# A nanobody against a bacterial PAS/PAC sensor protein

Target, a bacterial PAS/PAC sensor protein: MMVNDQVMGSLIEQNPDAMIFADTDGKILVWNEAAQRVFGFTKDEAIGESLDIIIPEKLRGPHWRGYDEAIKNRGTKYLGKSMPTKAIHSEGSTIYVELGFSIVLDDKNEVMGVLSSARDITKRFKEERAKREKSK

Starting nanobody, numbered sequentially along its chain: DVQLVESGGGVVQPGGSLRLSCVASGYSFSSLNMGWYRQAPGKEREKVAHIFVNGLKTYADSAKGRFTISRDESKNTVYLQMNSLRPEDTAAYYCRAYISLTGVEYWGQGTLVTVSS

Here is the predicted structure of the unmutated complex.
């Protein structure tokens, strides 16, 4: 079987981690099934909106500075790193996600946007924090 | 099951205003992500506005600055205030409820809005 556009699309859509692609202005263009499960917004609710919909207000300034810097440099200092990042669910709860980032280039080496992967780590994060509090 | 009943559609001249209402029942209203969609003849159904449990409101580009979504918890009702209406806004308007915990969405039967001189 040849790998075609349908197979590649399915690999993104059915990825167990959330897959979000946003343009250089941070407008959401791709939002897979796992993104809906993790963040609570459906594809119709998220496509065309700013990444702000999942970013806590006080984190937006730092986020957009990092976003713009990554695009300018065609890379991110967070490659290969995993850090818990706070995010907002459509129902208002705070969740914690482990993020991966990639700057996506076209065949002319121009930036198309930013691919983010996210794994919900809320339960693990809270359990690890609780262990540290008990051992004090 | 969630039941959604829309009202407020009608015929209006360009530049006019209409207020759509959607009463929801059968589920805790405060737990519903609510929205308005529309479908013009020969076109696909498209997003107009959403109001989420977390209080966030979002609008399609075609609606920004002219339409306002709101909700009244005491009446289990979501509204769409439509101002500065244009012939392009002519469509059937559908109320939508979504429960992110279960992944289930519900639709009303629609209310017709016609903008013509």
């Amino acid at each position: 079987m040849m790998v075609n556009d349908q197979v590649m699309g399915s690999l993104i859509e059915q990825n167990p981690d959330a897959m979000i692609f946003a343009d250089t202005d941070g407008k959401i263009l791709v939002w897979n099934e796992a993104a809906q499960r993790v963040f609570g917004f459906t594809k119709d609710e998220a496509i065309g909106e700013s990444l702000d919909i999942i970013i806590p207000e006080k984190l937006r300034g730092p986020h957009w500075r990092g976003y713009d810097e990554a695009i300018k440099n065609r890379g991110t200092k967070y490659l290969g790193k995993s850090m818990p990042t706070k995010a907002i669910h459509s129902e208002g709860s705070t969740i914690y996600v482990e993020l991966g980032f990639s700057i996506v280039l076209d065949d002319k080496n121009e930036v198309m946007g930013v691919l983010s992967s996210a794994r919900d780590i809320t339960k693990r994060f809270k359990e690890e924090r609780a262990k540290r509090e008990k051992s004090k | 099951d969630v039941q959604l009943v829309e009202s407020g559609g009608g015929v209006v001249q360009p530049g006019g205003s209409l207020r759509l209402s959607c009463v929801a029942s059968g589920y805790s209203f405060s737990s519903l992500n609510m929205g308005w969609y529309r479908q013009a003849p020969g076109k696909e159904r498209e997003k107009v506005a959403h109001i989420f449990v977390n209080g966030l409101k979002t609008y399609a580009d075609s609606a920004k600055g002219r339409f306002t979504i709101s909700r009244d918890e005491s009446k289990n009702t979501v509204y769409l205030q439509m101002n500065s209406l244009r012939p392009e806004d002519t469509a059937a308007y559908y109320c939508r409820a979504y429960i992110s915990l279960t992944g289930v969405e519900y639709w009303g039967q629609g209310t017709l809005v016609t903008v013509s001189s």

All structures and outcomes described here were computed, with each predicted complex judged at its interface, and none was measured.

## CDR1 and CDR2 around the target's Ser90 and Glu91

The first variant made two edits in the nanobody's CDR2, Asn54Thr and Lys57Ile. Asn54 had rested against the target's Ser90 and hydrogen-bonded to the backbone of His89 and Ser90, while Lys57 had no lasting contact. The variant ranked far lower than the starting design, which remained the template. No reliable binding arrangement was predicted. Threonine is shorter than asparagine and lacks its amide, so it may have given up a hold on the target's loop that nothing else in this variant replaced.

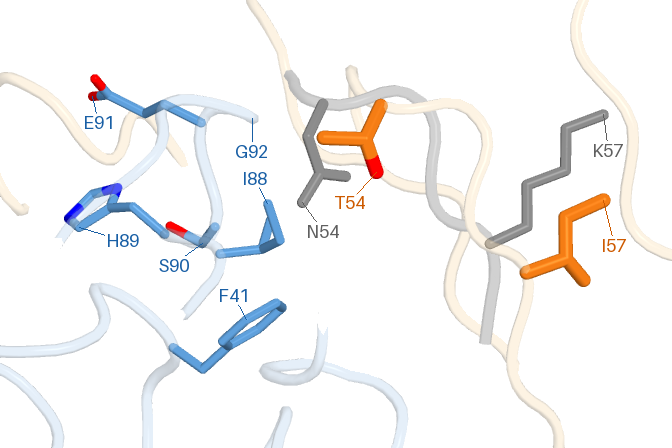
Asn54Thr and Lys57Ile near the target's His89, Ser90 and Glu91, with old side chains in gray, new ones in orange and target residues in blue. Each close-up shows one of several predicted models, with close polar atoms joined by dashes; the text goes by what most predictions agree on, which may be fewer bonds.

The next variant combined the same Asn54Thr and Lys57Ile with Asn33Arg in CDR1 and Leu101Tyr in CDR3. Asn33 had hydrogen-bonded to the target's Ser90, and Leu101 had only grazed Glu91. This combination ranked higher and became the template.

Arg33 kept the bond to the target's Ser90, added one to the Gly40 backbone, lay against Glu45 and formed salt bridges with both Glu45 and Glu91. Thr54 now leaned on Glu91, whereas Ile57 and Tyr101 found no steady partner. Elsewhere, the binder's Lys47 reached the backbone of the target's Glu45, and its Asp61 paired with the target's Lys27. Some contacts of the binder's Val53, Tyr98 and Ser100 lapsed. Together, the two added edits more than offset the previously costly pair. Arg33 was the likelier cause, since its long, positive side chain could link two acidic parts of the target, but it was not tested apart from Tyr101.

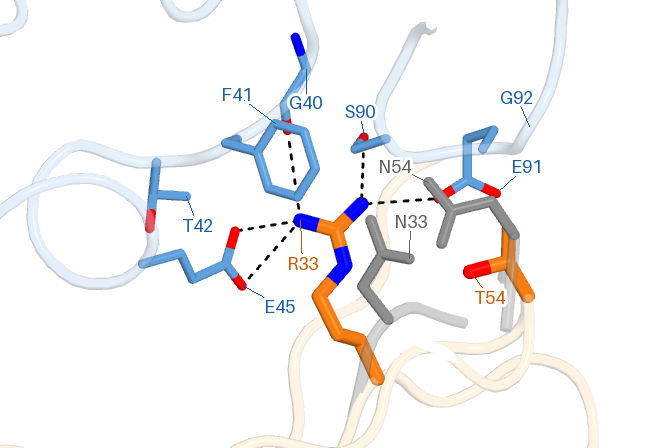
Asn33Arg and Asn54Thr with the target's Gly40, Glu45, Ser90 and Glu91.

Arg33Gln was then tried with Phe52Leu and Leu56Tyr. Arg33 had bridged the two target glutamates, Phe52 had lain against the target's Phe41 and Glu45, and Leu56 had also touched Phe41. The ranking fell far below the template's, and the complex could not be modelled with confidence. Glutamine can form hydrogen bonds but not salt bridges, and the other edits reshaped the nonpolar contact with Phe41. Either change could have been responsible.

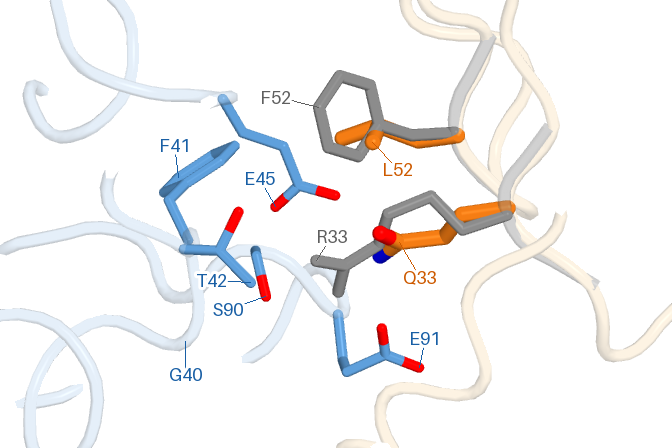
Arg33Gln and Phe52Leu, superimposed on the template's pose, near the target's Phe41, Glu45 and Glu91.

Ser31Arg in CDR1 and Val104Glu in CDR3 replaced two residues that had no regular contact with the target. The resulting variant ranked higher, and both edits were carried forward. Arg31 formed a salt bridge with the target's Glu91, while Glu104 made no persistent contact. Extra positive charge within reach of that glutamate was a plausible reason for the gain, although an indirect effect of Glu104 could not be excluded.

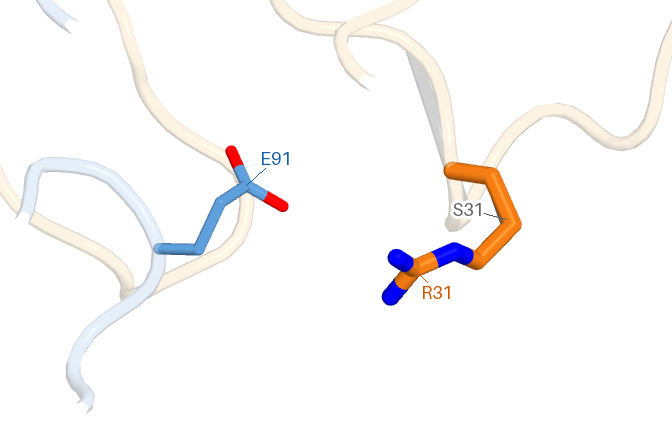
Ser31Arg and the target's Glu91.

Another variant carried Met34Phe, Val53Arg and Ile99Asn, one edit in each CDR. Val53 had just brushed the target's Glu91, and neither Met34 nor Ile99 had engaged the target. It ranked above the template and took its place.

Arg53 lay along the target's Glu91 and formed a salt bridge with it, which valine could not do. Phe34 and Asn99 remained without steady contacts. The binder's Arg96 and Ser100 recovered hydrogen bonds to the target's Thr42 and Glu91, respectively. On the other side of the balance, Arg33 lost its close packing against Glu45 while keeping the salt bridge, and the binder's Glu105 came near the like-charged Asp44 of the target. The new ion pair offered the most direct explanation, though the other two edits may have helped by adjusting the loops.

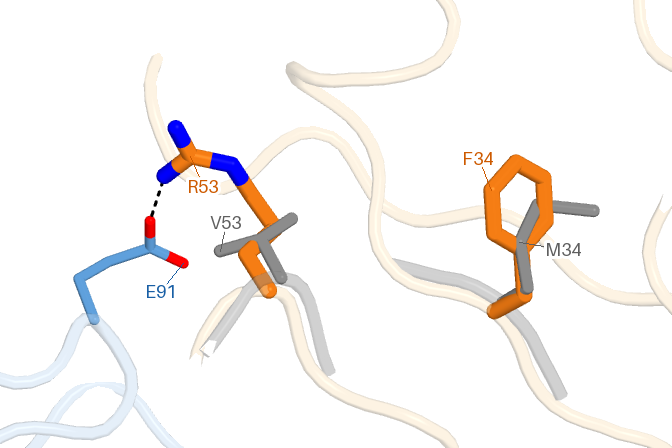
Val53Arg and Met34Phe, shown with the target's Glu91.

## The target's two glutamates and the edge at Gln36

Arg33Phe, His50Tyr and Thr54His placed larger or more aromatic side chains opposite the target's acidic residues. Arg33 had paired with Glu45 and Glu91, His50 had rested on Glu45, and Thr54 on Glu91. This variant ranked far lower, with no dependable placement on the target. Phenylalanine could supply neither the charge nor the side-chain hydrogen bonds of Arg33, and the larger residues at 50 and 54 may have added crowding.

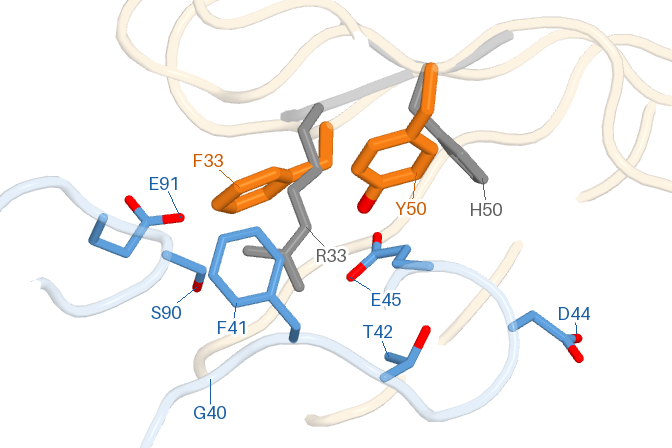
Arg33Phe and His50Tyr, overlaid on the template's pose, beside the target's Glu45, Ser90 and Glu91.

Arg53Lys and Tyr98Phe were combined with two returns to the starting sequence, Thr54Asn and Glu104Val. Arg53 and Thr54 had both lain against the target's Glu91, and Glu104 had no steady partner. Tyr98, in CDR3, had rested on the target's Thr42 and was again hydrogen-bonded to Gln36 in this template. The variant ranked lower and was set aside.

Lys53 kept the salt bridge but no longer packed against Glu91, and the binder's Ser100 lost its packing there too. Asn54 touched the target's Gly92 without regaining its original backbone bonds, and Val104 made no contact of note. Phe98 stayed on Thr42 but, lacking a hydroxyl, lost the bond to Gln36. Several small losses probably added up.

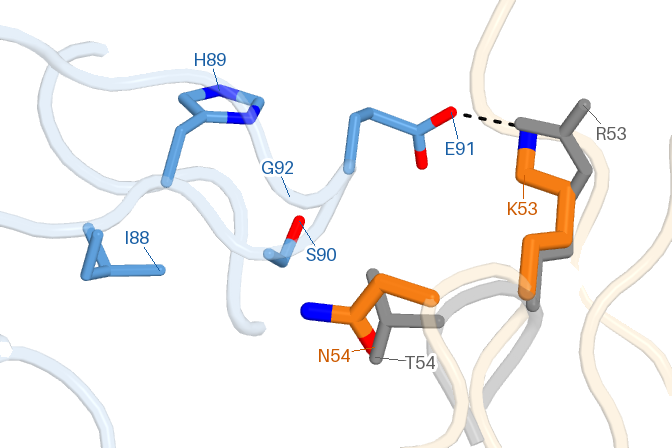
Thr54Asn and Arg53Lys at the target's Ser90, Glu91 and Gly92.

Tyr98Phe appeared again, with Tyr59Pro in CDR2 and Ser100Gly in CDR3. Besides Tyr98's contacts with the target's Gln36 and Thr42, this involved Tyr59's faint touch on Glu49 and Ser100's packing and hydrogen bond with Glu91. The result ranked far beneath the template. Phe98 again retained only Thr42, Gly100 scarcely reached Glu91, and Pro59 still just grazed Glu49. The hydrogen bonds from the binder's Lys47 to the Glu45 backbone and from its Arg96 to Thr42 also disappeared. Removing the hydroxyls at 98 and 100 likely weakened the polar network, and proline may have strained the binder's backbone.

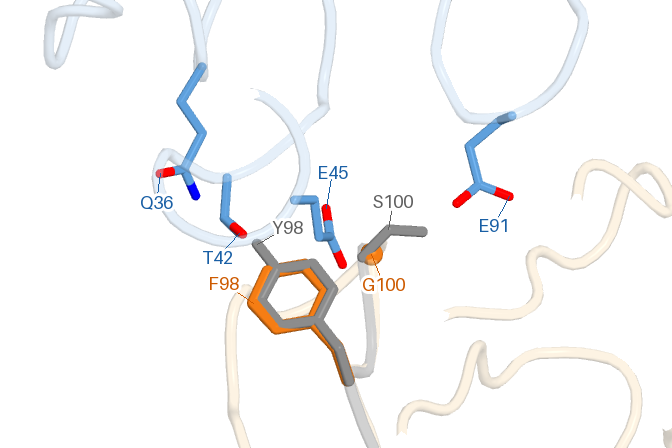
Tyr98Phe and Ser100Gly with the target's Gln36, Thr42 and Glu91.

## The surface around the target's Phe41, Thr42 and Glu45

Phe52Leu, Thr58Tyr and Ser100Val altered three separate contacts. Phe52 had covered the target's Phe41 and Glu45, Thr58 had sat against Glu49, and Ser100 had bonded to Glu91. The variant ranked far lower, and its position on the target was uncertain. Leucine offers less flat surface than phenylalanine, tyrosine needs more room than threonine, and valine has no hydroxyl to offer a carboxylate. Their separate costs could not be told apart.

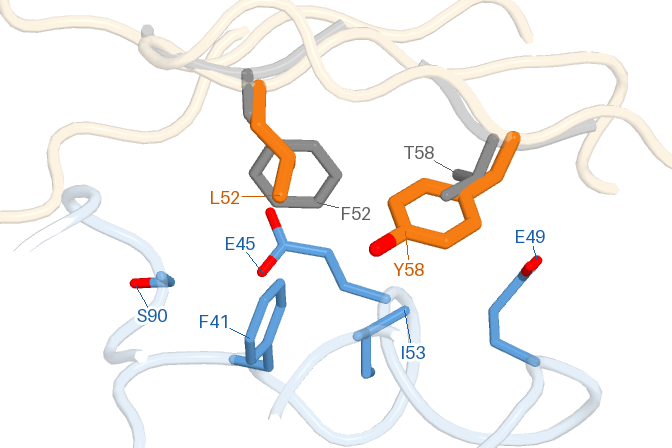
Phe52Leu and Thr58Tyr near the target's Phe41, Glu45 and Glu49.

Arg96Ser and Tyr101Phe both lay in CDR3. Arg96 had packed against the target's Glu45, formed a salt bridge with it and hydrogen-bonded to Thr42, whereas Tyr101 had only skimmed Glu91. The pair ranked far below the template and gave no trustworthy model of the complex. The loss of Arg96 was the more probable cause, because serine is uncharged and too short to take over those interactions.

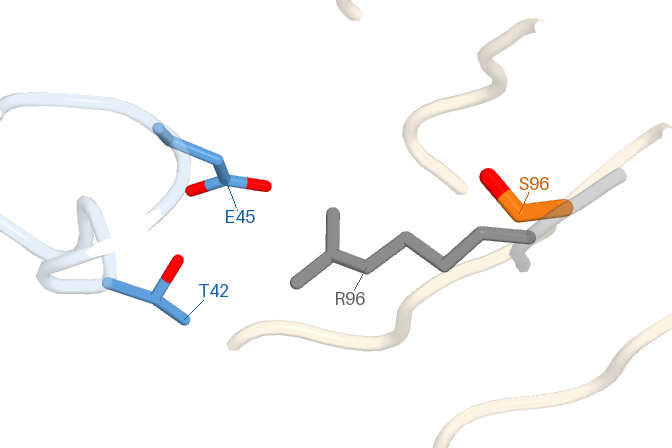
Arg96Ser opposite the target's Thr42 and Glu45.

Phe52Gly and Leu56Phe changed both binder residues that touched the target's Phe41, and Tyr98Phe changed the one spanning Gln36 and Thr42. A far lower ranking followed, with no well-defined docking. Glycine presumably left a gap over Phe41 and Glu45 that a ring at position 56 could not fill, and the hydroxyl at 98 was missing as well.

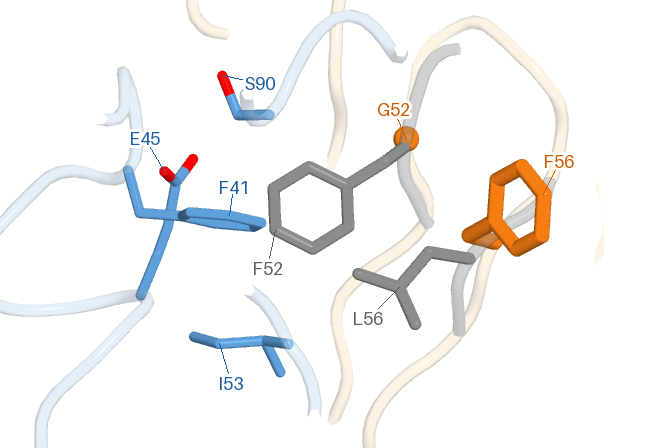
Leu56Phe and Phe52Gly, laid onto the template's pose, near the target's Phe41, Glu45 and Ile53.

His50Glu and Tyr98Arg introduced opposite charges. His50 had lain against the target's Glu45, and Tyr98 against Thr42 with its hydroxyl bonded to Gln36. This variant also ranked far lower, and the prediction did not settle on a bound arrangement. Glu50 would have faced a like charge at Glu45, and a flexible arginine may have been a poor substitute for the ring on Thr42.

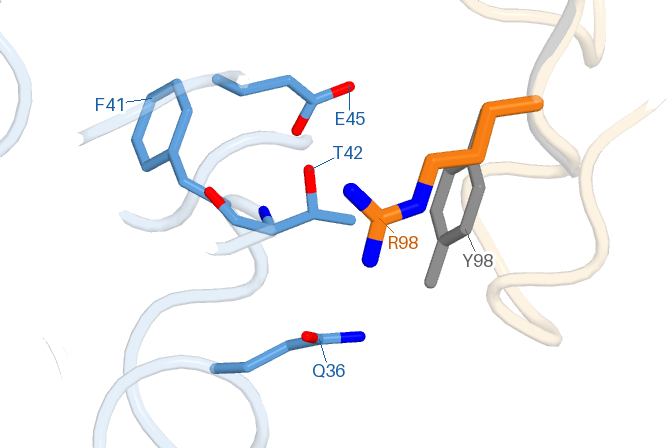
Tyr98Arg, placed on the template's pose, with the target's Gln36, Thr42 and Glu45.

## Contacts spanning the target's two loops

One variant joined Arg33Phe, Thr54Arg, Tyr98Leu and Tyr101Lys. Arg33 had linked the target's Gly40 and Glu45 to Ser90 and Glu91, Thr54 had packed against Glu91, and Tyr101 had lightly touched it. Tyr98 had held Gln36 and Thr42. The variant ranked far lower and could not be placed reliably. New positive charges at 54 and 101 did not make up for the other changes, suggesting that the location of a charge mattered more than the total.

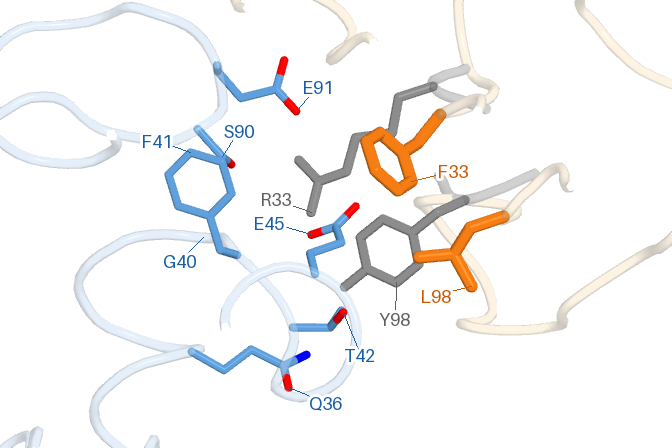
Arg33Phe and Tyr98Leu among the target's Gln36, Thr42, Glu45 and Glu91.

His50Leu, Phe52Tyr, Arg53Ser and Leu56Lys remodelled much of CDR2. His50 and Phe52 had contacted the target's Glu45, Phe52 and Leu56 its Phe41, and Arg53 its Glu91. The ranking dropped far below the template's, with no convincing complex predicted. Serine could not keep the salt bridge, and the edits at 52 and 56 brought polar groups toward a nonpolar ring, either of which may have contributed.

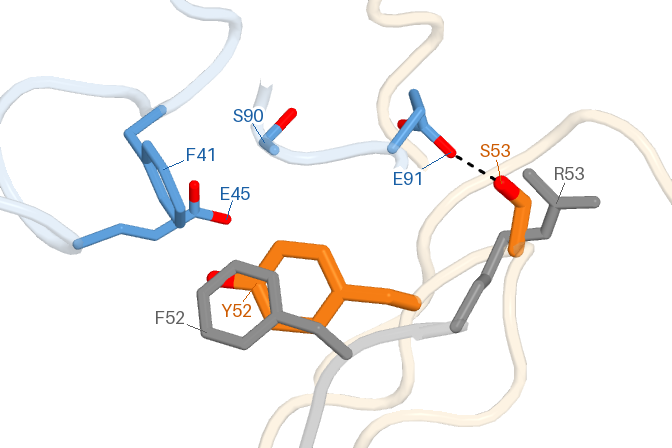
Phe52Tyr and Arg53Ser beside the target's Phe41, Glu45 and Glu91.

Phe52Tyr was also tried with Arg33Gly, Tyr98Lys and Tyr101Trp. These replaced the ring on the target's Phe41, the arginine between Glu45 and Glu91, the tyrosine at Gln36 and Thr42, and a marginal contact with Glu91. The combination ranked far lower, again without a credible bound structure. Losing the side chains of both Arg33 and Tyr98 could have been enough, so the result said little about the edits at 52 and 101.

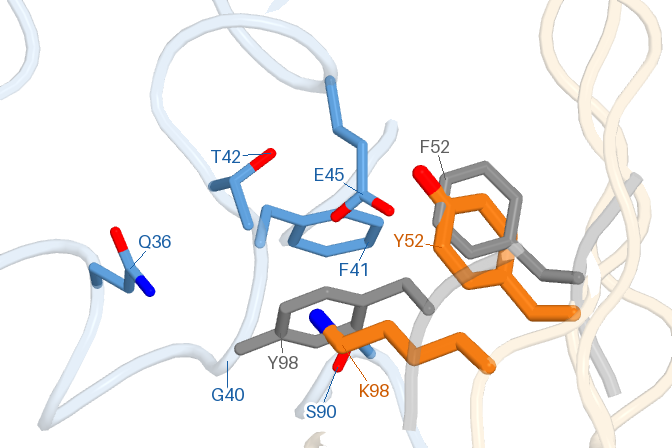
Phe52Tyr and Tyr98Lys near the target's Gln36, Phe41, Thr42 and Glu45.

Arg53Lys and Tyr98Phe were paired once more, now with Thr54Gly and Ile57Glu. Arg53 and Thr54 had contacted the target's Glu91, Tyr98 had contacted Gln36 and Thr42, and Ile57 had no steady partner. This variant ranked far lower than the template.

Lys53 kept both the packing and the salt bridge at Glu91, but Gly54 hardly reached it, and Glu57 formed no lasting contact. Phe98 again lost Gln36. The binder's Arg96 lost its bond to Thr42 and its Ser100 no longer packed on Glu91, although its Glu105 was no longer close to the target's Asp44. The weaker contacts around 54 and 98 seemed a better explanation than the lysine.

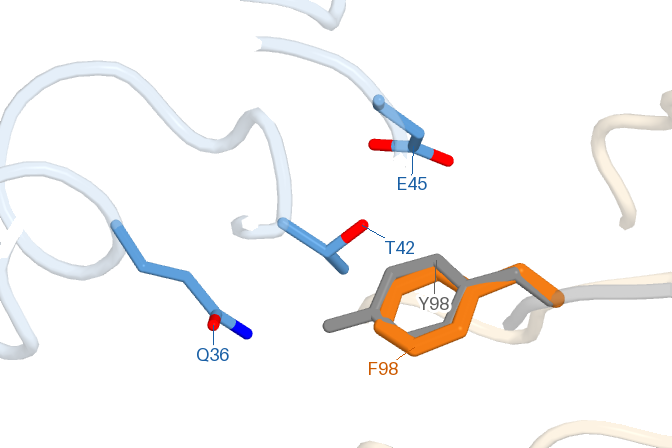
Tyr98Phe with the target's Gln36, Thr42 and Glu45.

## The interface as a whole

The best design was the template produced by Met34Phe, Val53Arg and Ile99Asn. It also carried Ser31Arg, Asn33Arg, Asn54Thr, Lys57Ile, Leu101Tyr and Val104Glu. It ranked far higher than the starting nanobody, and its interface was predicted with confidence.

Final nanobody: DVQLVESGGGVVQPGGSLRLSCVASGYSFSRLRFGWYRQAPGKEREKVAHIFRTGLITYADSAKGRFTISRDESKNTVYLQMNSLRPEDTAAYYCRAYNSYTGEEYWGQGTLVTVSS

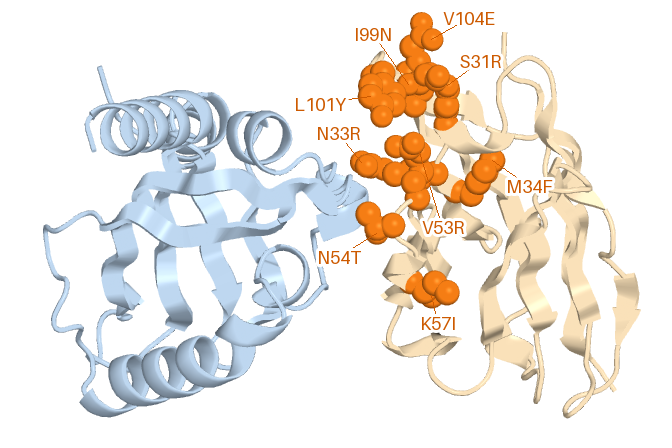
The whole final complex, with the target in pale blue, the binder in pale orange and the side chains that differ from the start as orange spheres.

The predictions favored positive side chains placed to meet the target's Glu45 and Glu91. The binder's Arg33 reached both, Arg96 joined Glu45 to Thr42, and Arg53 paired with Glu91. Arg31 also met Glu91 when introduced, but that bridge was not among the final design's steady contacts.

Around these charges, the favored binder had Phe52 and Leu56 against the target's Phe41, His50 against Glu45, and small hydroxyl-bearing residues, Thr54 and Ser100, against Glu91. Tyr98 supplied a ring for Thr42 and a hydroxyl for Gln36. Thr58 and the framework residue Lys47 met the target's Glu49, with Lys47 also bonding to the nearby backbone. The framework's Tyr37 and Asp61 met the target's Asp44 and Lys27, respectively.

The predictions argued against removing the charge at binder positions 33 or 96, replacing Phe52 or Tyr98, cutting 54 or 100 down to glycine, or placing an acid at 50 opposite the target's Glu45. Because every variant carried several edits, these are preferences inferred from combinations, and their individual effects on predicted binding remain uncertain.